# An antibody Fv against a bacterial NlpC/P60 family protein

The residue that catches the eye at this site is a loop arginine, which the antibody meets through both backbone and side chain. It belongs to a bacterial NlpC/P60 family protein, shown here as what may be a single domain. All structures and binding effects are computed, and none has been measured.

Target sequence: MTAARSGVGGEYKWGSAEFKSWDASGLVAWVYQDQGVQVPRTAPWTVGTRTESPQPGDLVAQDWNPDRNRWEHVGVYVGQGRMVSAVNESTGTREHPVTQTGSDPVYFDILGGQ

Starting Fv: VH: EVQLVESGGGLVQPGGSLRLSCAASGFTVSDNQMSWVRQAPGKGLEWVSVIYVEGYTYYADSVKGRFTISRHNSKNTLYLQMNSLRAEDTAVYYCARFLVRSAVWGQGTTVTVSS VL: DIVMTQSPSFLSASVGDRVTITCRASQGIYTFLAWYQQKPGKAPKLLIYAASKLASGVPSRFSGSGSGTEFTLTISSLQPEDFATYYCQQTSNPDAYTFGQGTKLEIK

This is the structural model for those sequences.
């Protein structure tokens, strides 16, 4: 959680996962790597367990695209209906309500009790 | 306790069909990616298929078009429907869950394709 | 699919030896590499995840290293219970979690 918030104000950079210079999945990969956990760079949700009861640190997935078999936006849940994500090139990395970037989030427990 | 138990293996003739089952306990199948992996006698492990939480699937080229992975959420069970079976499909079939820090495997079920 | 190539395919060693098994990926997989041990008639057992991290309950004589396309599994002092077949598995491409061909480790 602290690692996710440390990225606030960083720029959006397509294909990057460098601190404060990343795209949506790059931010997520960096945050989990900071916790000693490596997730797939372009599909970080695939190694997680779906949960209906999200906790701070869980992966937030939004905008399912069935043509590409992927979630088009991802971020890190920080509690109270809020997430940190690299939104786009104009907005950058922000802490924001989950509902700002989608109405149908799915949550994945990455760091869980396994 | 997390556990996977395969069943449905047996002897079948070439061109035949067989459905394998994998019963899960200790976790919910539909909340996890689930895989089938096989091992021919005396040979190595070969990944066969995966189904993801969102329901999309992938297959090894050697089984594509003949095998179908599926799940039944209320039974907490994973399936592999195997059609047009060939001698080279003879193997022990494992179901597995691969997470970041762990892997759970069943004990396997044996499929023998022979005339 | 990402092709995983192990070497050697077969290794003969004595108790107490240091052994090294290598695994090469056909394209970069960062550190998304797992190592498994399999004994006859048993399901594989996870030894190493994320190229270098020990799975729960695995003895510290096992270690992994590498990134990109080249990876190694090392057993620092071989024990009688370590005679088995070892597999690498890439976990980088979620479309297919492919395995190496295996390395059979036998007692000399």
């Amino acid at each position: 959680m602290t690692a996710a918030r440390s990225g606030v104000g960083g720029e959006y950079k397509w294909g990057s996962a460098e601190f404060k210079s990343w795209d949506a999945s790059g931010l997520v990969a960096w945050v989990y790597q900071d916790q000693g956990v490596q997730v797939p760079r372009t599909a970080p949700w695939t190694v997680g367990t779906r949960t209906e009861s999200p906790q701070p640190g869980d992966l937030v997935a939004q905008d399912w695209n069935p043509d590409r078999n992927r979630w088009e936006h991802v971020g890190v849940y920080v509690g109270q209906g809020r997430m940190v994500s690299a939104v786009n090139e104009s907005t950058g990395t922000r802490e924001h309500p989950v509902t700002q970037t989608g109405s149908d989030p799915v949550y994945f427990d990455i760091l869980g009790g396994q | 306790e997390v556990q996977l138990v395969e069943s449905g293996g047996g002897l079948v003739q070439p061109g035949g069909s067989l459905r394998l089952s994998c019963a899960a306990s200790g976790f919910t199948v539909s909340d996890n990616q689930m895989s089938w992996v096989r091992q021919a006698p005396g040979k190595g492990l070969e990944w066969v298929s995966v189904i993801y939480v969102e329901g999309y699937t992938y297959y090894a080229d050697s089984v594509k078009g003949r095998f179908t992975i599926s799940r039944h959420n209320s039974k907490n069970t994973l399936y592999l429907q195997m059609n047009s079976l060939r001698a080279e499909d003879t193997a022990v079939y494992y179901c597995a869950r691969f997470l970041v820090r762990s892997a759970v495997w069943g004990q396997g079920t044996t499929v023998t394709v022979s005339s | 699919d990402i092709v995983m190539t192990q070497s050697p395919s077969f290794l003969s060693a004595s108790v107490g030896d240091r052994v090294t098994i290598t695994c090469r990926a056909s394209q970069g997989i960062y550190t998304f590499l797992a190592w498994y041990q399999q004994k006859p008639g048993k399901a594989p057992k996870l030894l190493i995840y994320a190229a270098s991290k020990l799975a729960s309950g695995v003895p510290s004589r096992f270690s992994g290293s590498g990134s990109g396309t080249e990876f190694t599994l090392t057993i620092s002092s071989l024990q009688p219970e370590d005679f088995a077949t070892y597999y690498c598995q890439q976990t980088s491409n979620p479309d297919a979690y492919t395995f190496g061909q295996g390395t059979k480790l036998e007692i000399k």

HC and LC mark the antibody's heavy and light chains, each numbered sequentially rather than by an antibody scheme. Residues without a chain label are the target's. Each candidate is made from the best design so far, the parent, and compared with it.

## The arginine loop and the tryptophan pair

The first candidate combines HC D31→Q and HC E54→K, and probably binds far less strongly. In the parent, HC D31 in CDR-H1 lies against R50, their backbones hydrogen-bonded. HC E54 in CDR-H2 rests on W64 and W71 and hydrogen-bonds to the latter. Lysine cannot accept a bond from an indole NH, which may matter, but the candidate has no reliable pose to check.

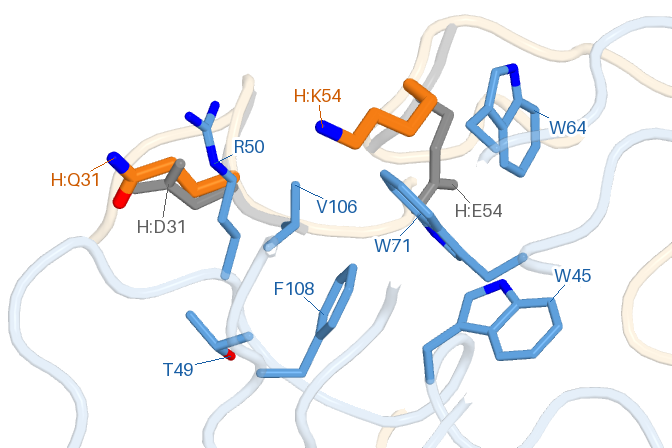
HC E54→K and HC D31→Q overlaid on the parent's pose near R50, W64 and W71, with old side chains gray, new ones orange and target residues blue. Throughout, dashed lines are the polar contacts of just the one model drawn; the text goes by what most predictions agree on, which may be fewer bonds.

My read on HC Y56→E with LC Y97→S is a large predicted loss in affinity. HC Y56 lies against W64 and N69, while LC Y97 only grazes T46 and V47. No convincing complex emerges, perhaps because two broad rings give way to smaller polar groups.

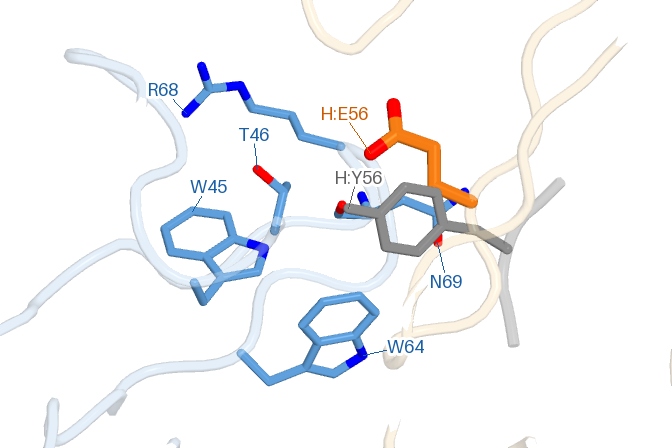
HC Y56→E beside W45, W64 and N69.

For HC D31→Q with LC Y30→W and LC S92→N, predicted affinity falls sharply. LC Y30 has no steady contact and LC S92 just brushes P40, so the main contact at stake is again with R50. With three changes and an uncertain pose, I cannot single one out.

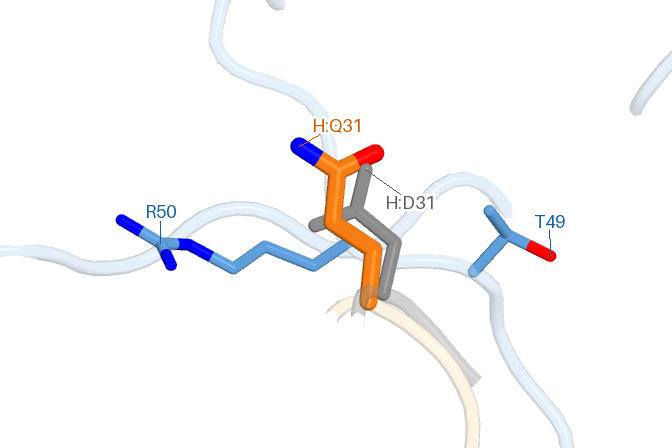
HC D31→Q on the parent's pose, next to T49 and R50.

HC D31→E with HC Y56→T comes out as strongly affinity-reducing in the model. Glutamate keeps the negative charge near R50, but threonine has little of tyrosine's reach toward W64 and N69. The binding mode is unresolved.

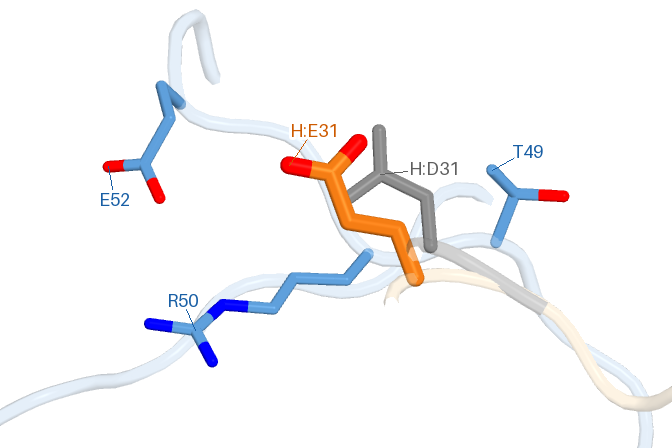
HC D31→E near T49, R50 and E52.

Next to the parent, the candidate with HC V53→I and HC Y56→W is expected to bind much worse. HC V53 sits against R50 and F108. Both changes keep the chemical class while adding bulk, so crowding is conceivable, though no dependable pose confirms it.

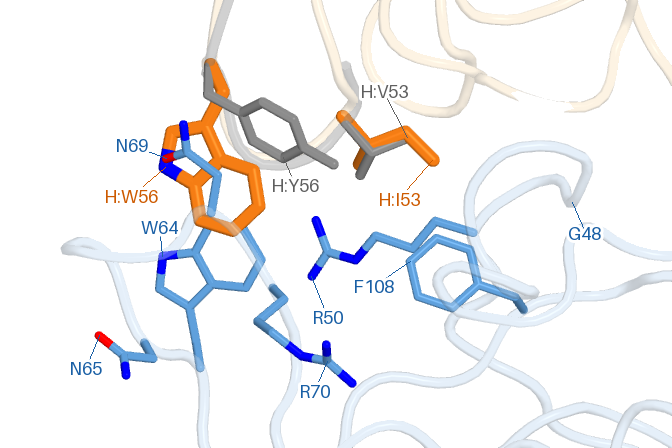
HC V53→I and HC Y56→W on the parent's pose, with R50, F108, W64 and N69.

## CDR-H3 and the Q38–P40 loop

The HC Y58→L, HC R101→T candidate probably binds far more weakly. HC Y58 only skims N69, and HC R101 lightly touches Q35, V37, L111 and Q114. Such faint contacts do not explain why the model can no longer place the Fv.

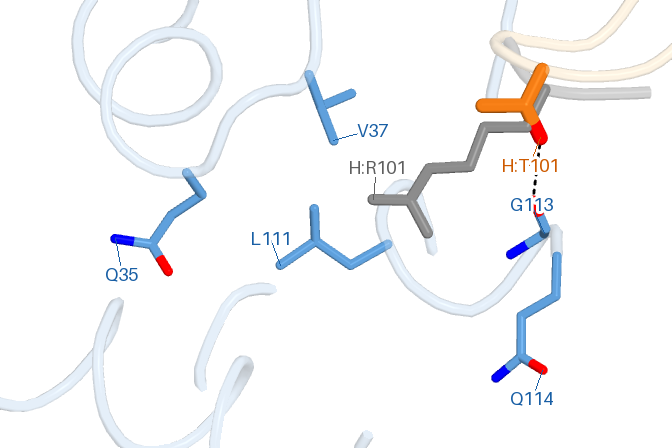
HC R101→T near Q35, V37, L111 and Q114.

I read HC E54→R with HC V100→R as a probable large loss. The first removes the acceptor for W71. The second puts a long cation where HC V100 nestles against V37 and V47. Either could plausibly account for the lack of a settled pose.

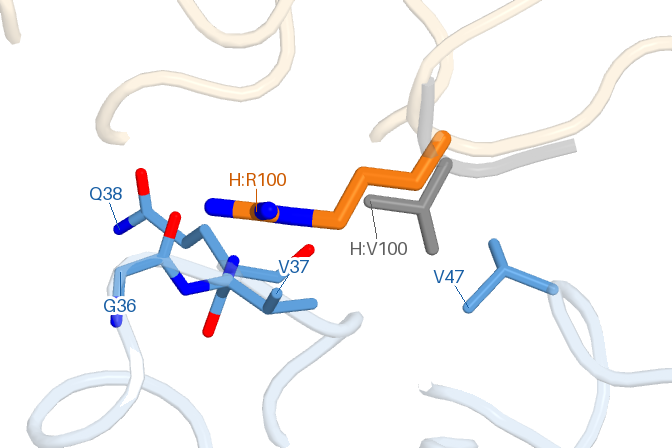
HC V100→R on the parent's pose, beside V37 and V47.

With HC R97→I and LC F32→Y, computed affinity drops steeply. HC R97 has no steady target contact, whereas LC F32 in CDR-L1 covers Q38, V39 and P40. An added hydroxyl might fit poorly there, but the docking is too uncertain to say.

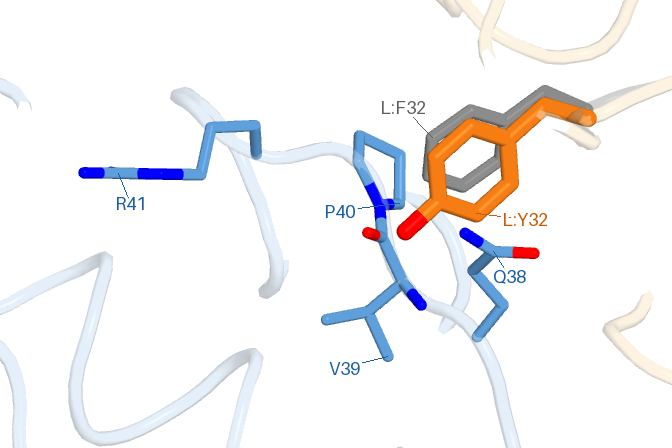
LC F32→Y on the parent's pose, along Q38, V39 and P40.

The combination of HC D31→N, HC Y58→S and HC V100→I is predicted to be strongly affinity-reducing. It removes a charge by R50, a ring near N69, and the valine's particular fit against V37 and V47. Isoleucine may be too large, although no trustworthy complex shows this.

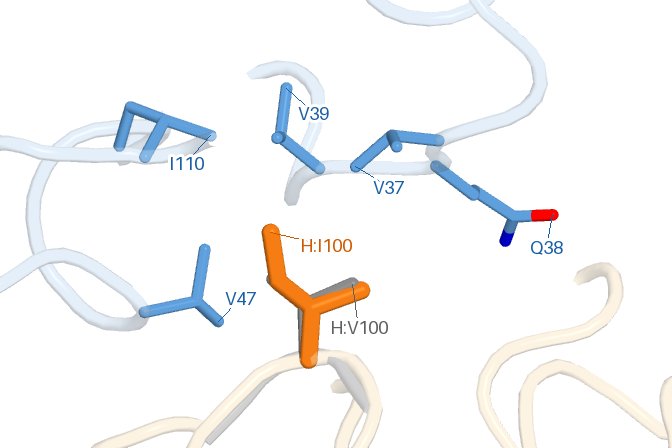
HC V100→I among V37, V39, V47 and I110.

Against the parent, the HC S102→E, LC F32→L candidate should bind much worse by prediction. HC S102 hardly reaches Q114. Leucine stays hydrophobic, but its branched shape may cover Q38–P40 less well than the ring does. The pose is again indeterminate.

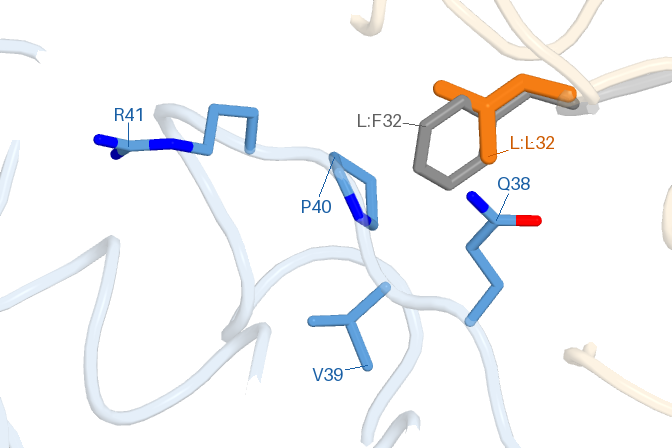
LC F32→L on the parent's pose, facing Q38, V39 and P40.

The candidate with LC Y30→K and LC F32→D probably binds far less tightly. LC Y30 offers no steady contact to lose, but aspartate brings a charge to the largely nonpolar V39 and P40. Burying it could be costly, and no credible pose results.

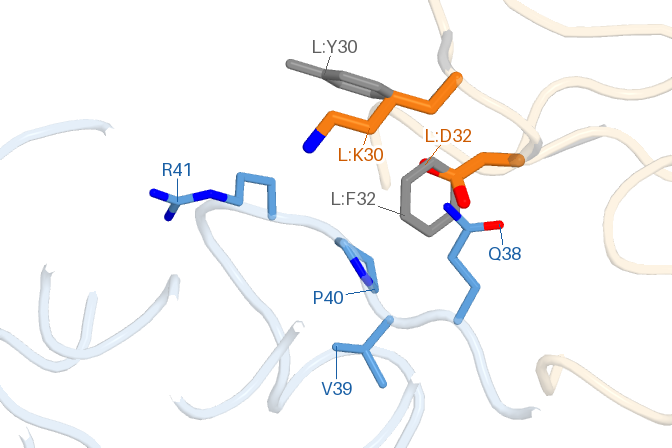
LC Y30→K and LC F32→D on the parent's pose, near Q38 through R41.

## Across the heavy- and light-chain footprint

My reading of HC E54→P, HC L99→S and LC S92→A is a large computed loss. Proline cannot keep the side-chain bond to W71 and may distort CDR-H2. HC L99 only grazes V47 and T49, as LC S92 does P40. The model finds no firm placement.

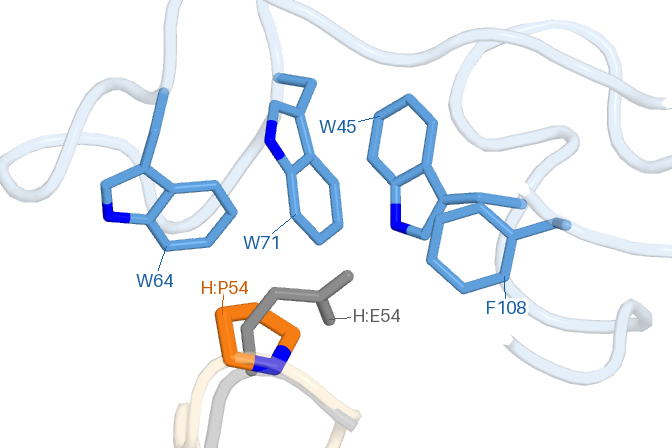
HC E54→P near W64, W71 and F108.

For HC D31→F with LC F32→M, predicted affinity improves greatly, and this becomes the parent. HC F31 keeps the backbone bond and packing with R50 and also reaches E52. A ring can lie along an arginine, so an acid is evidently not required. LC M32 retains Q38, V39 and P40, perhaps fitting them better as a flexible, unbranched chain. The credit belongs to the pair.

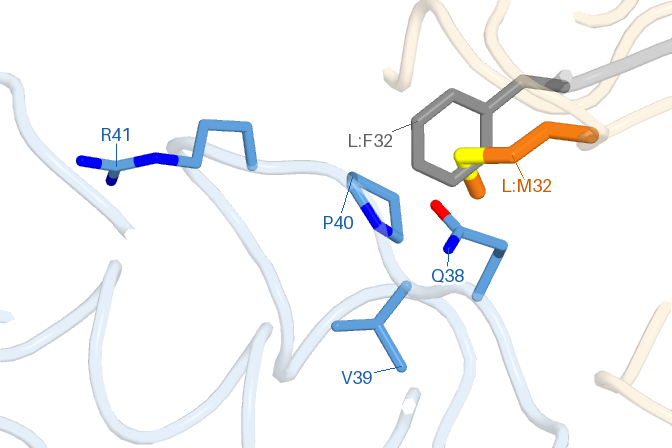
LC F32→M against Q38, V39 and P40.

HC R97→N with LC Y97→F is modelled as affinity-enhancing, and both changes carry forward. The old residues lightly touch the target, HC R97 at Q114 and LC Y97 at T46 and V47, and neither replacement makes a steady contact. Instead HC L99 gains packing on G48 and HC R101 on L111. I suspect an indirect resettling of CDR-H3.

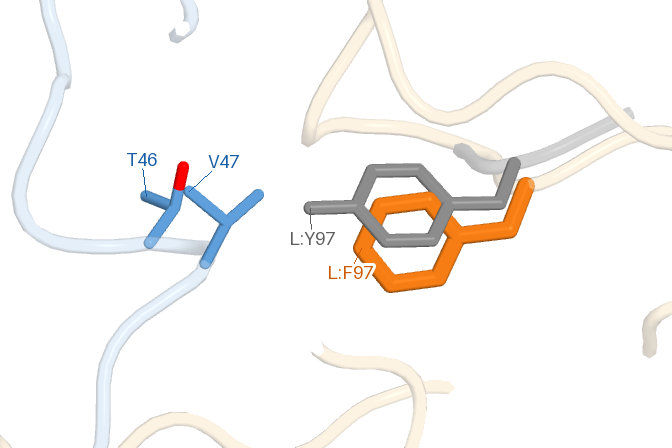
LC Y97→F near T46 and V47.

Next to this parent, the candidate with HC N97→R, HC V100→A and LC N93→E is predicted to bind better, and takes its place. HC A100 gives up V37, keeps V47 and adds a backbone-to-backbone hydrogen bond with it. HC R101 picks up V37, while LC T31 loses a hydrogen bond to Q38. The smaller side chain may let CDR-H3 approach more closely. Neither the restored HC R97 nor LC E93 steadily touches the target, though indirect effects remain possible.

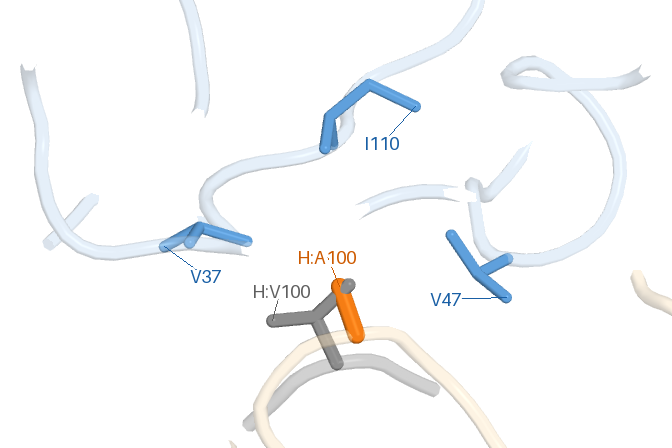
HC V100→A beside V37, V47 and I110.

Reverting with HC F31→D, HC A100→V and LC M32→F probably weakens binding, so the parent stays. HC D31 forms a salt bridge with R50 but loses E52, and LC F32 covers the same loop residues. HC V100 regains V37 and forfeits the backbone bond to V47. HC L99 lets go of V47 and G48, and HC R101 of V37. The salt bridge apparently cannot make up for these losses.

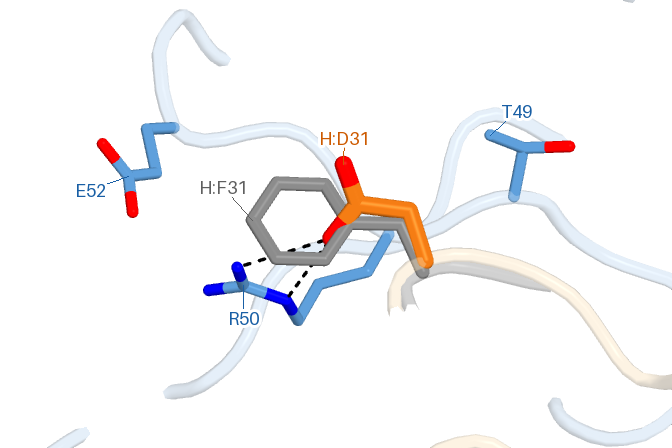
HC F31→D near T49, R50 and E52.

My read on HC L99→E with HC R101→Y is a large predicted loss. HC L99 rests on V47 and G48, and HC R101 on V37 and L111. A carboxylate seems ill suited to the first patch, and a rigid ring may not follow arginine's path across the second. No reliable pose remains.

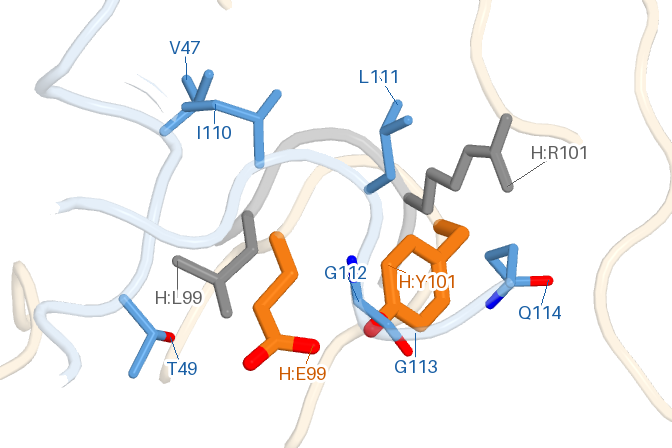
HC L99→E and HC R101→Y on the parent's pose, near V47, T49 and L111.

With HC A100→Y and LC M32→W, computed affinity is much worse, and the parent is kept. HC Y100 trades its hold on V47 for packing on V37 and a bond to the G36 backbone. LC W32 adds V47 to its Q38–P40 contacts, LC K53 bonds to the G36 backbone, and LC T31 recovers its bond to Q38. Yet HC L99 loses V47 and G48, and HC R101 loses V37. The larger rings seem to prop CDR-H3 away from the surface.

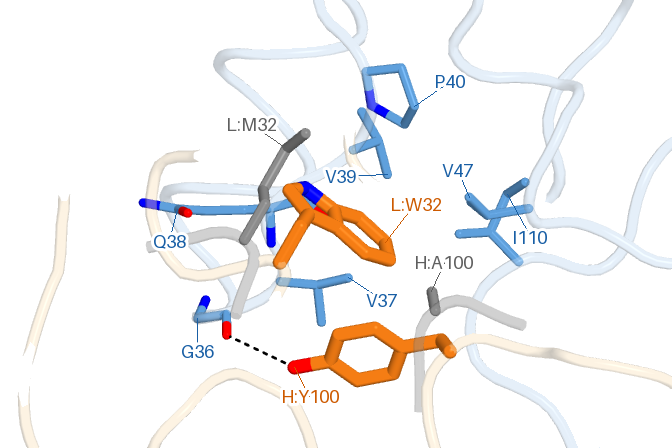
HC A100→Y and LC M32→W among G36, V37, Q38, P40 and V47.

## The whole interface

The best design carries HC D31→F, HC V100→A, LC F32→M, LC N93→E and LC Y97→F. It is predicted to bind far better than the starting Fv, with a confidently modelled interface.

Final Fv: VH: EVQLVESGGGLVQPGGSLRLSCAASGFTVSFNQMSWVRQAPGKGLEWVSVIYVEGYTYYADSVKGRFTISRHNSKNTLYLQMNSLRAEDTAVYYCARFLARSAVWGQGTTVTVSS VL: DIVMTQSPSFLSASVGDRVTITCRASQGIYTMLAWYQQKPGKAPKLLIYAASKLASGVPSRFSGSGSGTEFTLTISSLQPEDFATYYCQQTSEPDAFTFGQGTKLEIK

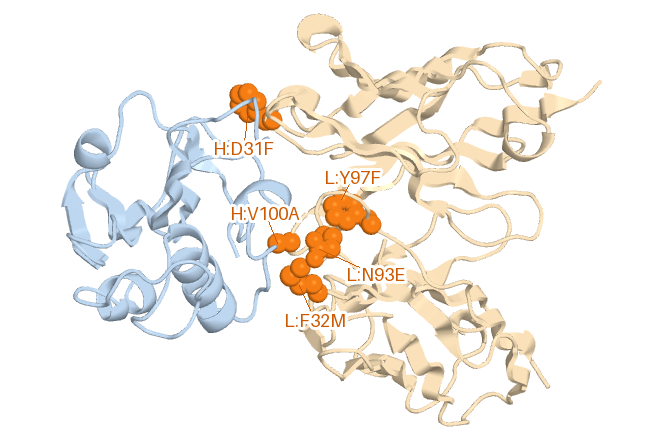
The final complex, with the target pale blue, the Fv pale orange and side chains that differ from the start as orange spheres.

Every candidate changes several residues at once, so preferences at single positions are inferences.

Around R50, the predictions favor phenylalanine at HC 31 with its backbone bond intact, HC N32 bonded to T49, and a compact HC V53 against F108. At the tryptophans they favor an acceptor for W71, HC E54, and a tyrosine, HC Y56, which lies on W64 and N69 and bonds to W45. HC Y52 and HC Q33 hold T46.

Along V37, V47 and G48, they favor a close-lying CDR-H3: hydrophobic HC L99, small HC A100 with its backbone bond to V47, and long HC R101 reaching V37 and L111. Over Q38–P40, they favor a flexible nonpolar methionine at LC 32.

They argue against combinations that put bulk at HC 100, charge on the nonpolar patches, or replacements at HC E54 and HC Y56. New hydrogen bonds and salt bridges are not expected to pay when they come with the loss of CDR-H3's packing on V47 and G48.